# Minibinder substitutions against peptide deformylase

The target was bacterial peptide deformylase.

Target sequence: MAVKDILLLGDPKLYEKSVPVEKSELKELLPQFNLMFETVLDFREKYGAGRAISAPQIGLLKRIVCINIDKPIAIINPELKIPGNEMIELWDDCMSFPNLFVKVKRHKKLTLSFYDLNWEKQTWQLEDDMAELIQHEFDHLDGILAVQRAVDNKSFRWKPSD

Starting binder sequence: GDLSDRVEFLKGYLSEFYSDKTFRDFERYLREELGIEEIDEDEFGLLADLFFFYMAEVEERRRR

Structure prediction before any mutation:
């Protein structure tokens, strides 16, 4: 099967900082990009949710995020700028803890810069839902899980398995 | 370069995940649906993006 099991809350690799990708290793990483895109689709089929995955969640400690909403998009060596102080509060979930919702605060807006698979720099201005998604995935690259950003110790809610 | 050669090069990285038929169908998709006859060596990222898009479309159709 092309889909790899996702590392779950508590796995030591999820807490490690990931290292940047070098352009020269992109071709060799192509199987891992494939695995990440397929994993998002498989997770969505099984659980009805799932828009993105970060490479550490499959045990690859590289600074890569893969989005698969309307189409597959690879986000390599992302950097974030926060243009203001506006925050949003939301119930967040994660493939690495599929039975929990956690209430977190995120920046409402961000500027994302990254390299695509052609190694061309892209810049996106994001807000609300997409800004939250990217901050969630970016945190994985620094070994930070959403449960570590809970608003308080009563900010967890059980999410039934299907 | 020649599309068939470029697809064969891509296949070298992904053959453990997909059958030869998948890559033949992908090449046909590029030629017949997108009108693509050649892809330069320095456009490997474009080819990979097209392949992932193609496979996402195939998977969506199967799972519908």
């Amino acid at each position: 099967m092309a889909v790899k099991d996702i590392l779950l809350l508590g796995d030591p690799k999820l807490y490690e900082k990931s290292v940047p990708v070098e352009k020269s290793e992109l071709k060799e990483l192509l199987p891992q990009f494939n695995l990440m895109f397929e994993t998002v689709l498989d997770f969505r089929e099984k659980y009805g949710a799932g828009r993105a995955i970060s490479a550490p969640q499959i045990g690859l400690l590289k600074r890569i995020v893969c989005i698969n909403i309307d189409k597959p998009i690879a986000i390599i060596n992302p950097e974030l700028k926060i243009p203001g102080n506006e925050m949003i509060e939301l119930w967040d979930d994660c493939m690495s803890f599929p039975n929990l919702f956690v209430k977190v605060k995120r920046h409402k807006k961000l500027t994302l810069s990254f390299y695509d698979l052609n190694w061309e720099k892209q810049t996106w201005q994001l807000e609300d839902d997409m800004a939250e998604l990217i901050q969630h995935e970016f945190d994985h690259l620094d070994g930070i899980l959403a449960v570590q950003r809970a608003v308080d110790n009563k900010s967890f809610r059980w999410k039934p398995s299907d | 370069g020649d599309l068939s050669d470029r697809v064969e090069f891509l296949k070298g990285y992904l053959s453990e995940f997909y059958s030869d038929k998948t890559f033949r169908d992908f090449e046909r998709y590029l030629r017949e649906e997108l009108g693509i006859e050649e892809i330069d060596e320095d456009e490997f990222g474009l080819l990979a993006d097209l392949f992932f898009f193609y496979m996402a479309e195939v998977e969506e159709r199967r799972r519908r």

All structures here were modeled, and every effect on binding is a prediction rather than a measurement.

## 1. E59R

E59R, in helix 3 of the starting binder, was predicted to improve binding greatly. Glu59 had rested against the target's Leu41, with its negative charge close to that of Glu38. Arginine kept the leucine contact and formed salt bridges with the target's Glu38, Asp42 and Glu45, so the gain probably came from turning repulsion into attraction on an acidic helix. This design became the template, the best so far and the basis for further substitutions.

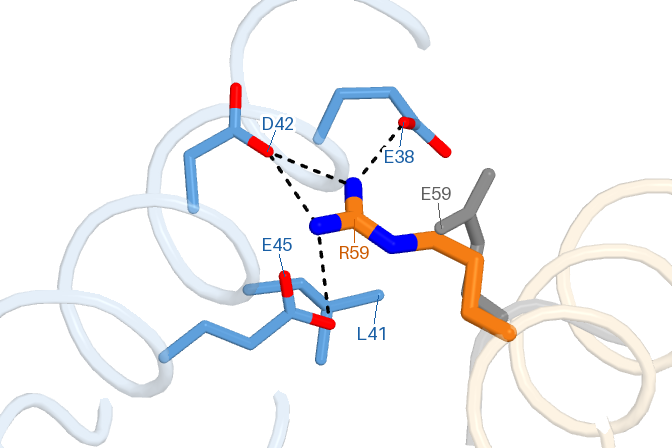
E59R beside target Glu38, Leu41, Asp42 and Glu45, with the old side chain in gray, the new one in orange and target residues in blue. The close-ups each come from a single predicted structure, whose polar contacts are dashed; the text follows the consensus of the predictions, so the two can differ.

## 2. L14K and Y18Q

Together, L14K in helix 1 and Y18Q in the following loop were predicted to impair binding severely. In the template, Leu14 lay against the target's Leu30 and Asn34, while Tyr18 hydrogen-bonded to its Asn34 and Glu38. The new design could not be placed reliably on the target. Putting a charge against a leucine and shortening a hydrogen-bonding side chain could each have been costly. The template was kept.

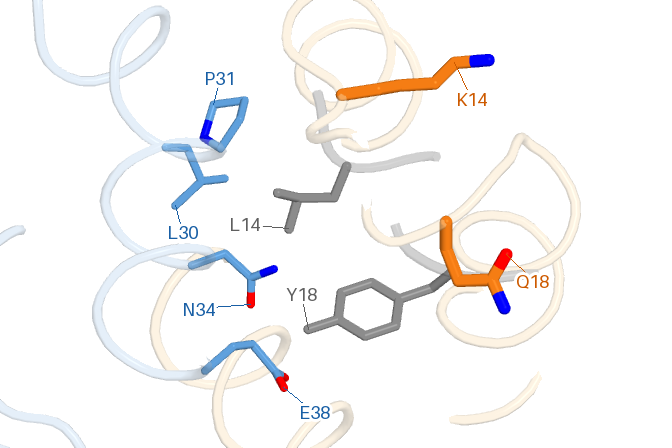
L14K and Y18Q with target Leu30, Pro31, Asn34 and Glu38.

## 3. F17M and R63A

The design carrying F17M in helix 1 and R63A in helix 3 was predicted to impair binding greatly and was dropped. Met17 kept phenylalanine's contact with target Pro31 and also reached Asn34, but Ala63 lost arginine's contact with target Glu45. Elsewhere, the binder's Tyr13 left target Leu30, and its Tyr18 lost the hydrogen bond to Glu38. The cost could not be assigned to either substitution alone.

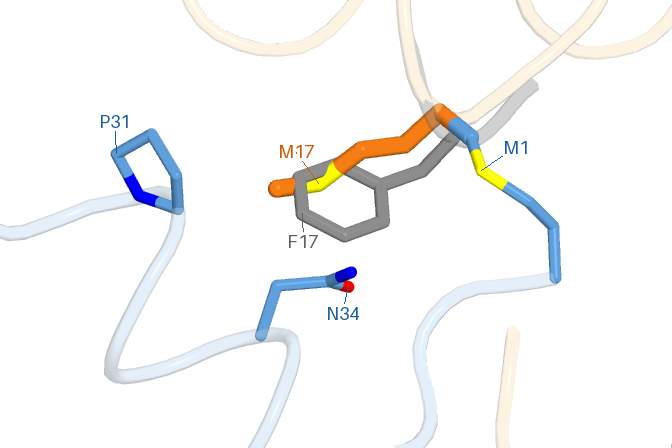
F17M with target Met1, Pro31 and Asn34.

## 4. R63K

R63K was predicted to leave binding about the same. Lysine lay against the target's Glu45 as arginine had, suggesting that either long, positively charged side chain suited this edge of the acidic patch. The template retained Arg63.

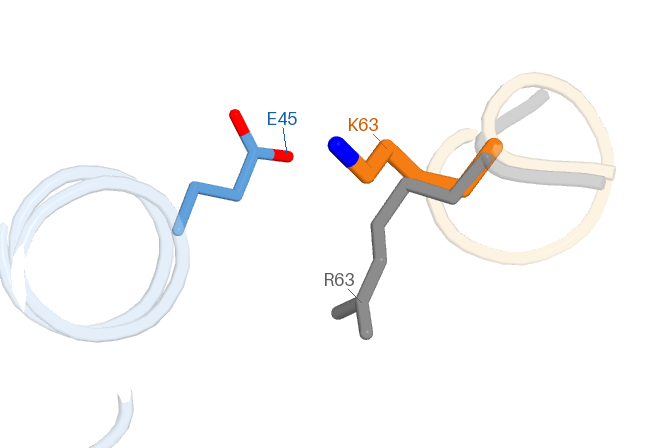
R63K next to target Glu45.

## 5. Y13E and R59K

Little change in binding was predicted for Y13E in helix 1 combined with R59K. Tyr13 had touched the target's Lys27, Glu28 and Leu30, whereas glutamate reached only Leu30. Lys59 still touched target Leu41 and paired with Glu38 and Asp42, though not Glu45. New contacts from the binder's Phe9, Leu14 and Phe17 to target Leu30, Pro31 and Leu35, respectively, may have offset the losses. Neither substitution was adopted.

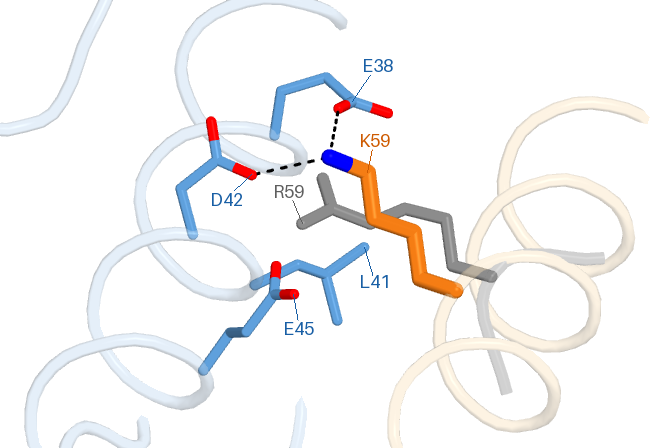
R59K among target Glu38, Leu41, Asp42 and Glu45.

## 6. F9L and A48I

Pairing F9L in helix 1 with A48I in helix 3 was predicted to impair binding sharply, so the template stood. Leu9 lost phenylalanine's contact with target Lys27. Ala48 had only grazed the target's Leu30 and Leu117; isoleucine settled against Leu30, while the binder's Phe44 and Phe52 both lost touch with it. The branched side chain may have crowded out its aromatic neighbors, although its effect was not separated from that of F9L.

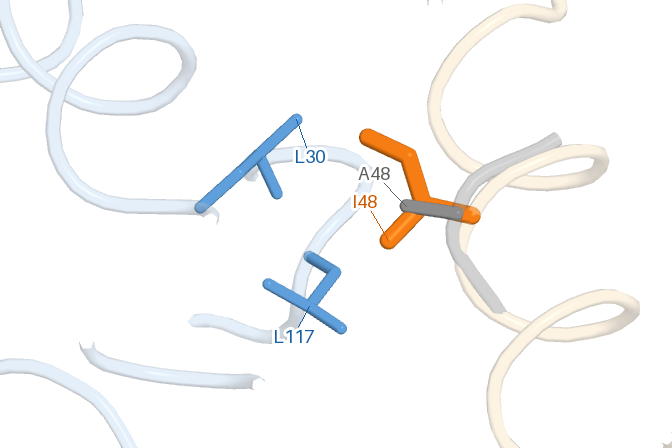
A48I with target Leu30 and Leu117.

## 7. R59M

On its own, R59M was predicted to impair binding greatly. Methionine preserved the contact with target Leu41 but could not form the salt bridges to Glu38, Asp42 and Glu45. A new contact between the binder's Phe17 and target Ala2 did not compensate. Because methionine is long and flexible but neutral, the comparison pointed to charge as arginine's main contribution. Arg59 stayed.

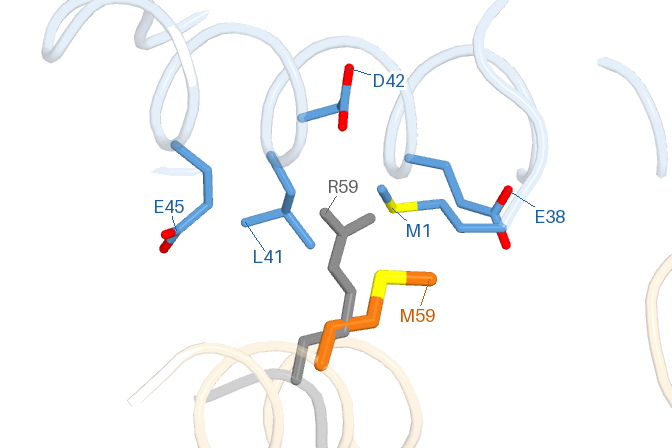
R59M with target Glu38, Leu41, Asp42 and Glu45.

## 8. F17D and F52Y

F17D, together with F52Y in helix 3, was predicted to impair binding severely, and the pair was set aside. Phe17 had covered target Pro31, and Phe52 had sat in a largely nonpolar pocket formed by the target's Leu30, Phe33, Asn34, Phe37, Pro72 and Leu117. No dependable bound arrangement emerged, so the new contacts were unknown. A buried hydroxyl in the pocket and a carboxylate against proline were both plausible liabilities.

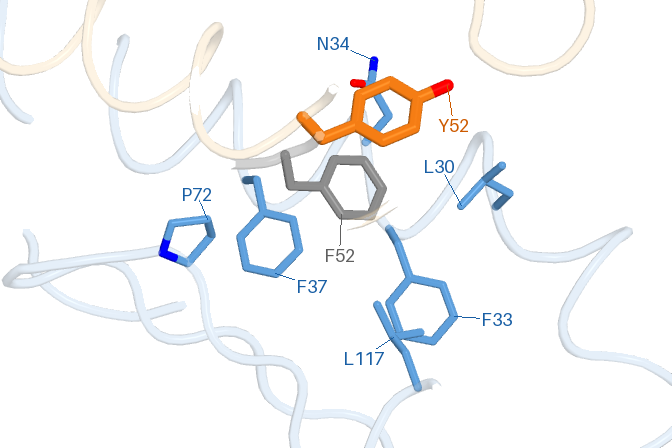
F52Y, laid onto the template's pose, among target Leu30, Phe33, Asn34, Phe37, Pro72 and Leu117.

## 9. Y13I and M55R

Combining Y13I with M55R in helix 3 was predicted to impair binding greatly. Tyr13 had spanned the target's Lys27, Glu28 and Leu30, while Met55 had only brushed its Glu38. The design's position on the target was too uncertain for contacts to explain the result. Adding an arginine near the acidic patch was evidently no guarantee of a gain, and the template was unchanged.

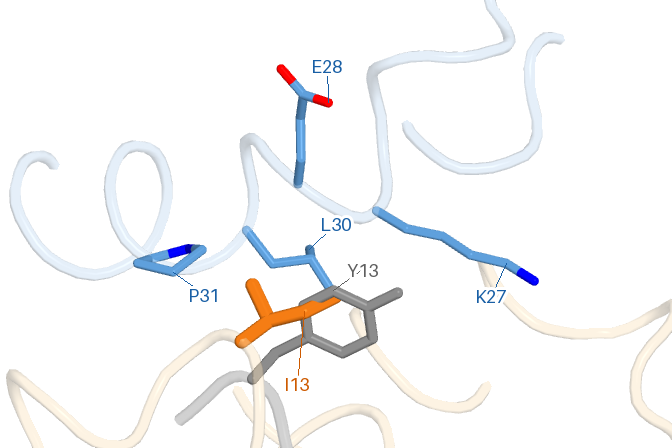
Y13I with target Lys27, Glu28, Leu30 and Pro31.

## 10. F52W and R63A

F52W with R63A was predicted to impair binding heavily and was not kept. Tryptophan retained most of the pocket contacts and hydrogen-bonded to target Asn34, but no longer touched Leu30. The binder's Phe44 shifted from target Leu30 to Leu26, its Asp49 left Leu117, and its Ala63 made no lasting contact. The larger ring may have disturbed the fit, but R63A had also been part of the impaired design 3 and could have contributed.

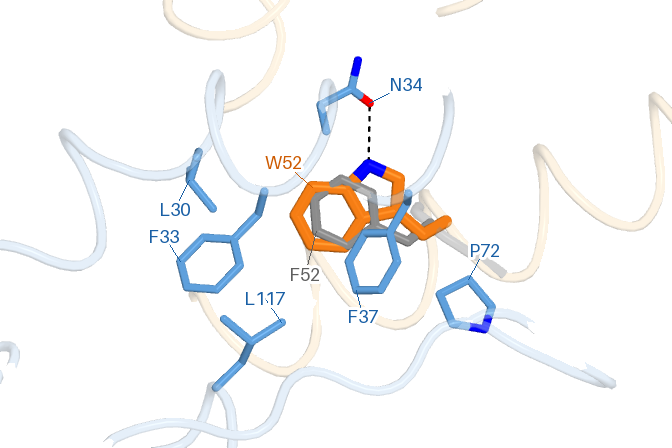
F52W among target Leu30, Phe33, Asn34, Phe37, Pro72 and Leu117.

## 11. F17W and F53L

The substitutions F17W and F53L, the latter in helix 3, were predicted to impair binding. Trp17 lay against the target's Asn34 and Leu35 instead of Pro31. Leu53 only skimmed target Lys71 and Pro72, where phenylalanine had rested on Lys71. Losing the ring against proline or the packing along the lysine could have mattered. The template kept both phenylalanines.

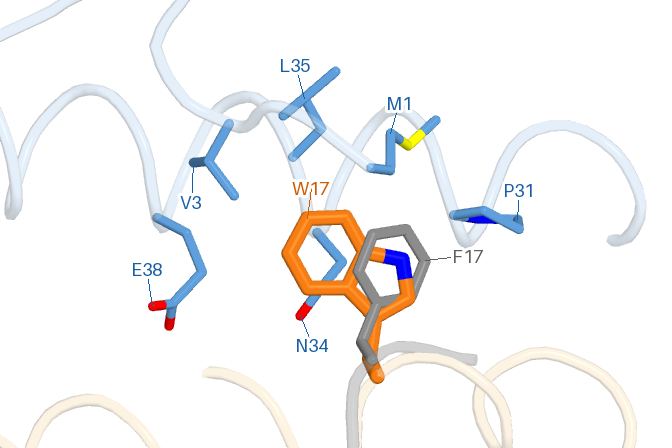
F17W near target Pro31, Asn34, Leu35 and Glu38.

## 12. D49Q and F53T

D49Q and F53T, both in helix 3, were predicted to improve binding. Gln49 kept aspartate's contact with target Leu117 and added a hydrogen bond to the backbone of Pro72. Glutamine reaches farther and, unlike aspartate, can donate a hydrogen bond to a carbonyl, which may explain the gain. Thr53 gave up target Lys71 and scarcely reached Pro72.

The binder's Phe17 and Ala48 also picked up target Asn34 and Leu30, respectively, while its Tyr18 lost the bond to Glu38. Both substitutions entered the template.

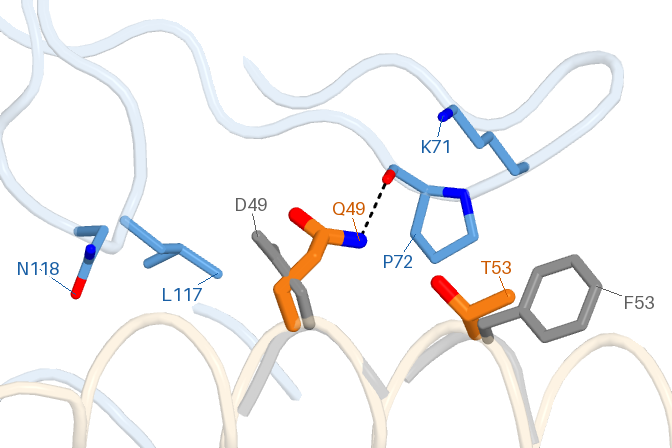
D49Q and F53T with target Lys71, Pro72, Leu117 and Asn118.

## 13. I39F and F52V

The loop substitution I39F, made with F52V, was predicted to impair binding greatly. Binder position 39 had no consistent target contact before or after. Val52 reached only the target's Phe37 and Pro72, losing Leu30, Phe33, Asn34 and Leu117. The binder's Tyr18 regained its bond to target Glu38, but its Phe17 left Asn34 and its Arg63 lost a salt bridge with Glu45. An underfilled pocket was the likeliest cause, though F52V was not tested alone. The design was discarded.

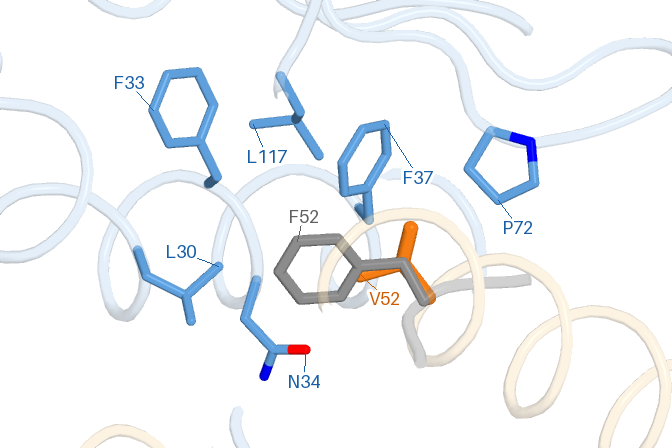
F52V among target Leu30, Phe33, Asn34, Phe37, Pro72 and Leu117.

## 14. G45E

In helix 3, G45E was predicted to impair binding. The binder's Gly45 had lain at the edge of target Leu117 and Asn118. Glutamate instead touched target Leu26 and formed a salt bridge with Lys27, while the binder's Arg63 lost its bridge to the target's Glu45. A side chain here may have shifted how the helix sat, trading a local gain for a distant loss. Glycine was retained.

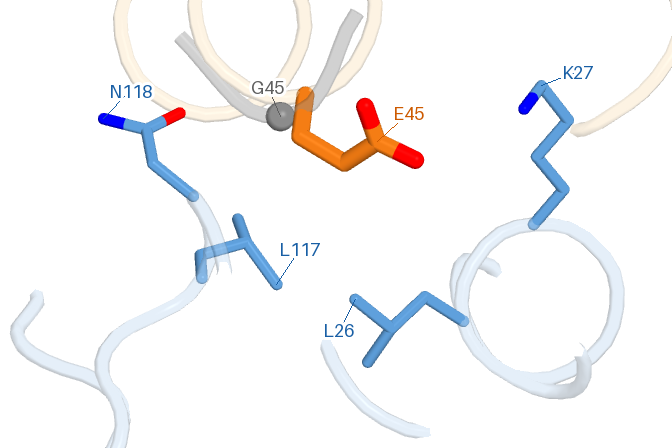
G45E with target Leu26, Lys27, Leu117 and Asn118.

## 15. Y13Q

Predicted binding was essentially unchanged by Y13Q. Glutamine stayed against target Leu30 and replaced tyrosine's packing on Lys27 and Glu28 with a hydrogen bond to the Lys27 backbone. The binder's Leu14 and Tyr18 gained contacts with target Pro31 and Glu38, while its Phe17 and Ala48 lost theirs with Asn34 and Leu30. These exchanges appeared to balance, and Tyr13 remained in the template.

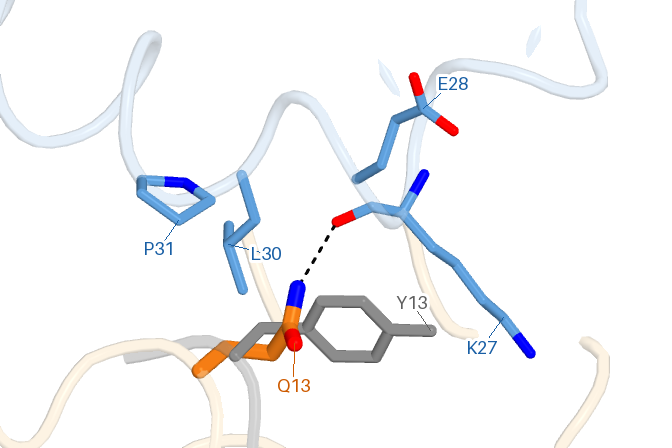
Y13Q beside target Lys27, Glu28, Leu30 and Pro31.

## 16. R59M

Made this time in the template containing Gln49 and Thr53, R59M was predicted to impair binding. Methionine again held only target Leu41, losing the salt bridges to Glu38, Asp42 and Glu45, although the binder's Tyr18 recovered its bond to Glu38. The penalty was smaller than in design 7 but supported the same reading about positive charge. Arginine was kept.

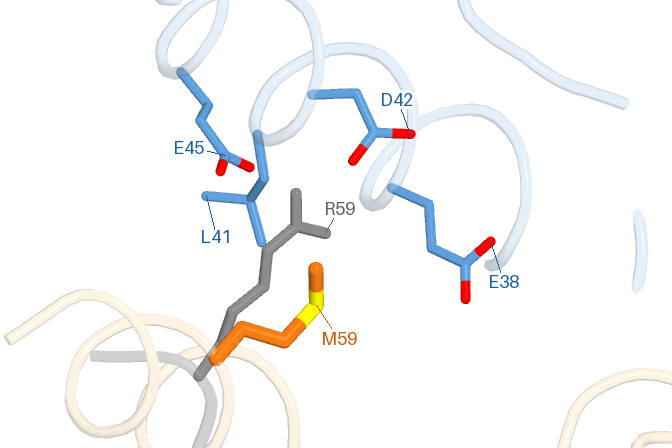
R59M facing target Glu38, Leu41, Asp42 and Glu45.

## 17. Q49V

The single substitution Q49V was predicted to impair binding. Valine still touched target Leu117, but its side chain could not hydrogen-bond to the Pro72 backbone. The binder also lost the contacts of Phe17 and Ala48 with target Asn34 and Leu30, and the bridge from Arg63 to target Glu45. This suggested that glutamine's amide helped seat the binder, and Gln49 stayed.

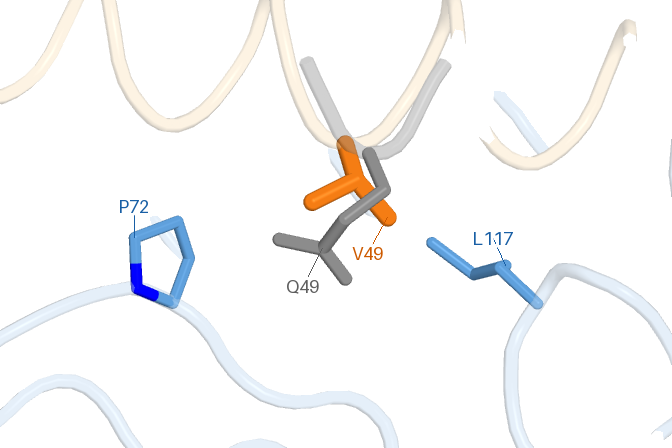
Q49V with target Pro72 and Leu117.

## 18. F9E and T53E

Introducing F9E and T53E together was predicted to improve binding. Where Phe9 had simply leaned on target Lys27, Glu9 formed a salt bridge with it. Glu53 lay against target Lys71 and Pro72, a loop that threonine had hardly reached. Both acids thus sat beside target lysines, a plausible electrostatic benefit, although no salt bridge appeared at Lys71. Their separate shares were unknown, and both joined the template.

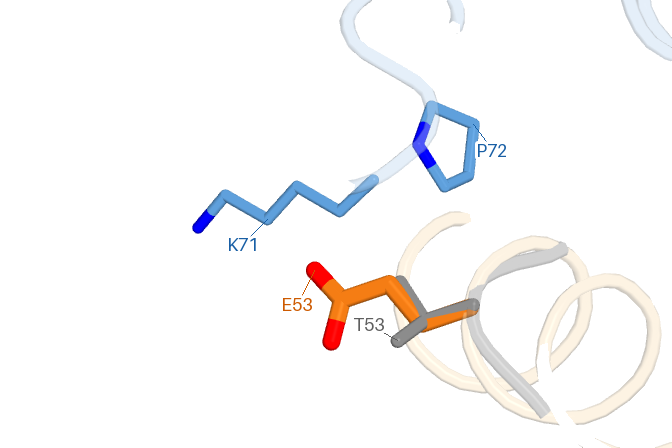
T53E beside target Lys71 and Pro72.

## 19. Y18R and F44M

Y18R, combined with F44M in helix 3, was predicted to impair binding. Arg18 exchanged tyrosine's hydrogen bond to target Asn34 for a salt bridge with Glu38. Met44 kept target Lys27 but lost Leu30. The binder's Phe52 also left Leu30, its Tyr13 left Glu28, and its Gly45 lost a backbone hydrogen bond to Asn118. The new ion pair apparently could not make up for these scattered losses, and neither substitution was kept.

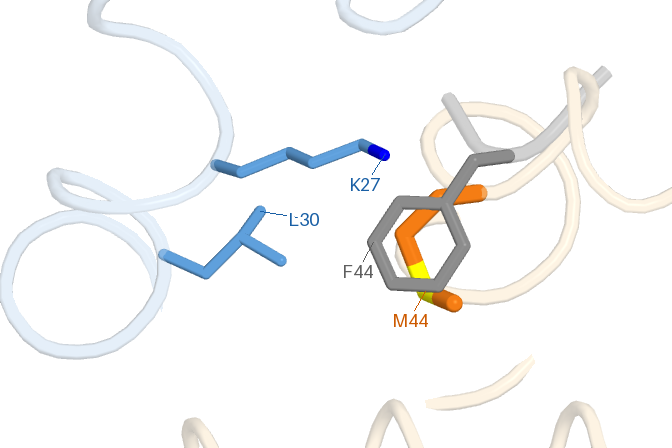
F44M with target Lys27 and Leu30.

## The resulting design

Design 18 ranked best overall. It differed from the start by F9E, D49Q, F53E and E59R, which together were predicted to improve binding greatly, and its interface was modeled with confidence.

Final binder sequence: GDLSDRVEELKGYLSEFYSDKTFRDFERYLREELGIEEIDEDEFGLLAQLFFEYMAEVRERRRR

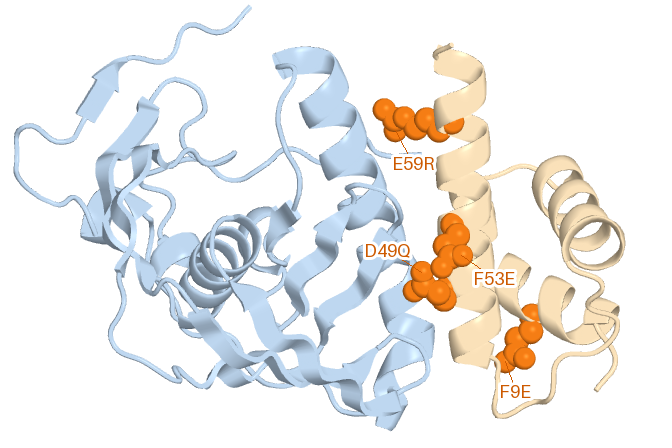
The final complex, with the target in pale blue, the binder in pale orange and side chains that differ from the start as orange spheres.

## What this target wants from a binder

The predictions favored a nonpolar core flanked by complementary charges. At the center, the binder's Phe52 filled the pocket lined by target Leu30, Phe33, Asn34, Phe37, Pro72 and Leu117. Around it, the binder's Leu14, Phe17, Phe44 and small Ala48 covered target Leu30 and Pro31, and its Tyr18 hydrogen-bonded to Asn34. Every design that changed these residues ranked lower, though each carried two substitutions.

The clearest preference was for a positive side chain at binder position 59, facing target Glu38, Asp42 and Glu45. Arginine was favored over glutamate and methionine, and lysine appeared tolerable. Either arginine or lysine served at position 63. Glutamates at binder positions 9 and 53 were favored as a pair, beside target Lys27 and Lys71. Along the target's loops, the models favored Gln49 bonding to the Pro72 backbone, with the binder's Gly45 and Leu46 backbone bonding to Asn118. Binder position 13 was more permissive and accepted glutamine.

The predictions argued against removing the positive charge at position 59, resizing Phe52, putting charges on the nonpolar contacts at 14 and 17, trimming Arg63 to alanine, or adding bulk at 45 and 48. A new salt bridge or hydrogen bond was not enough by itself, and had to be weighed against the contacts lost across the rest of the interface.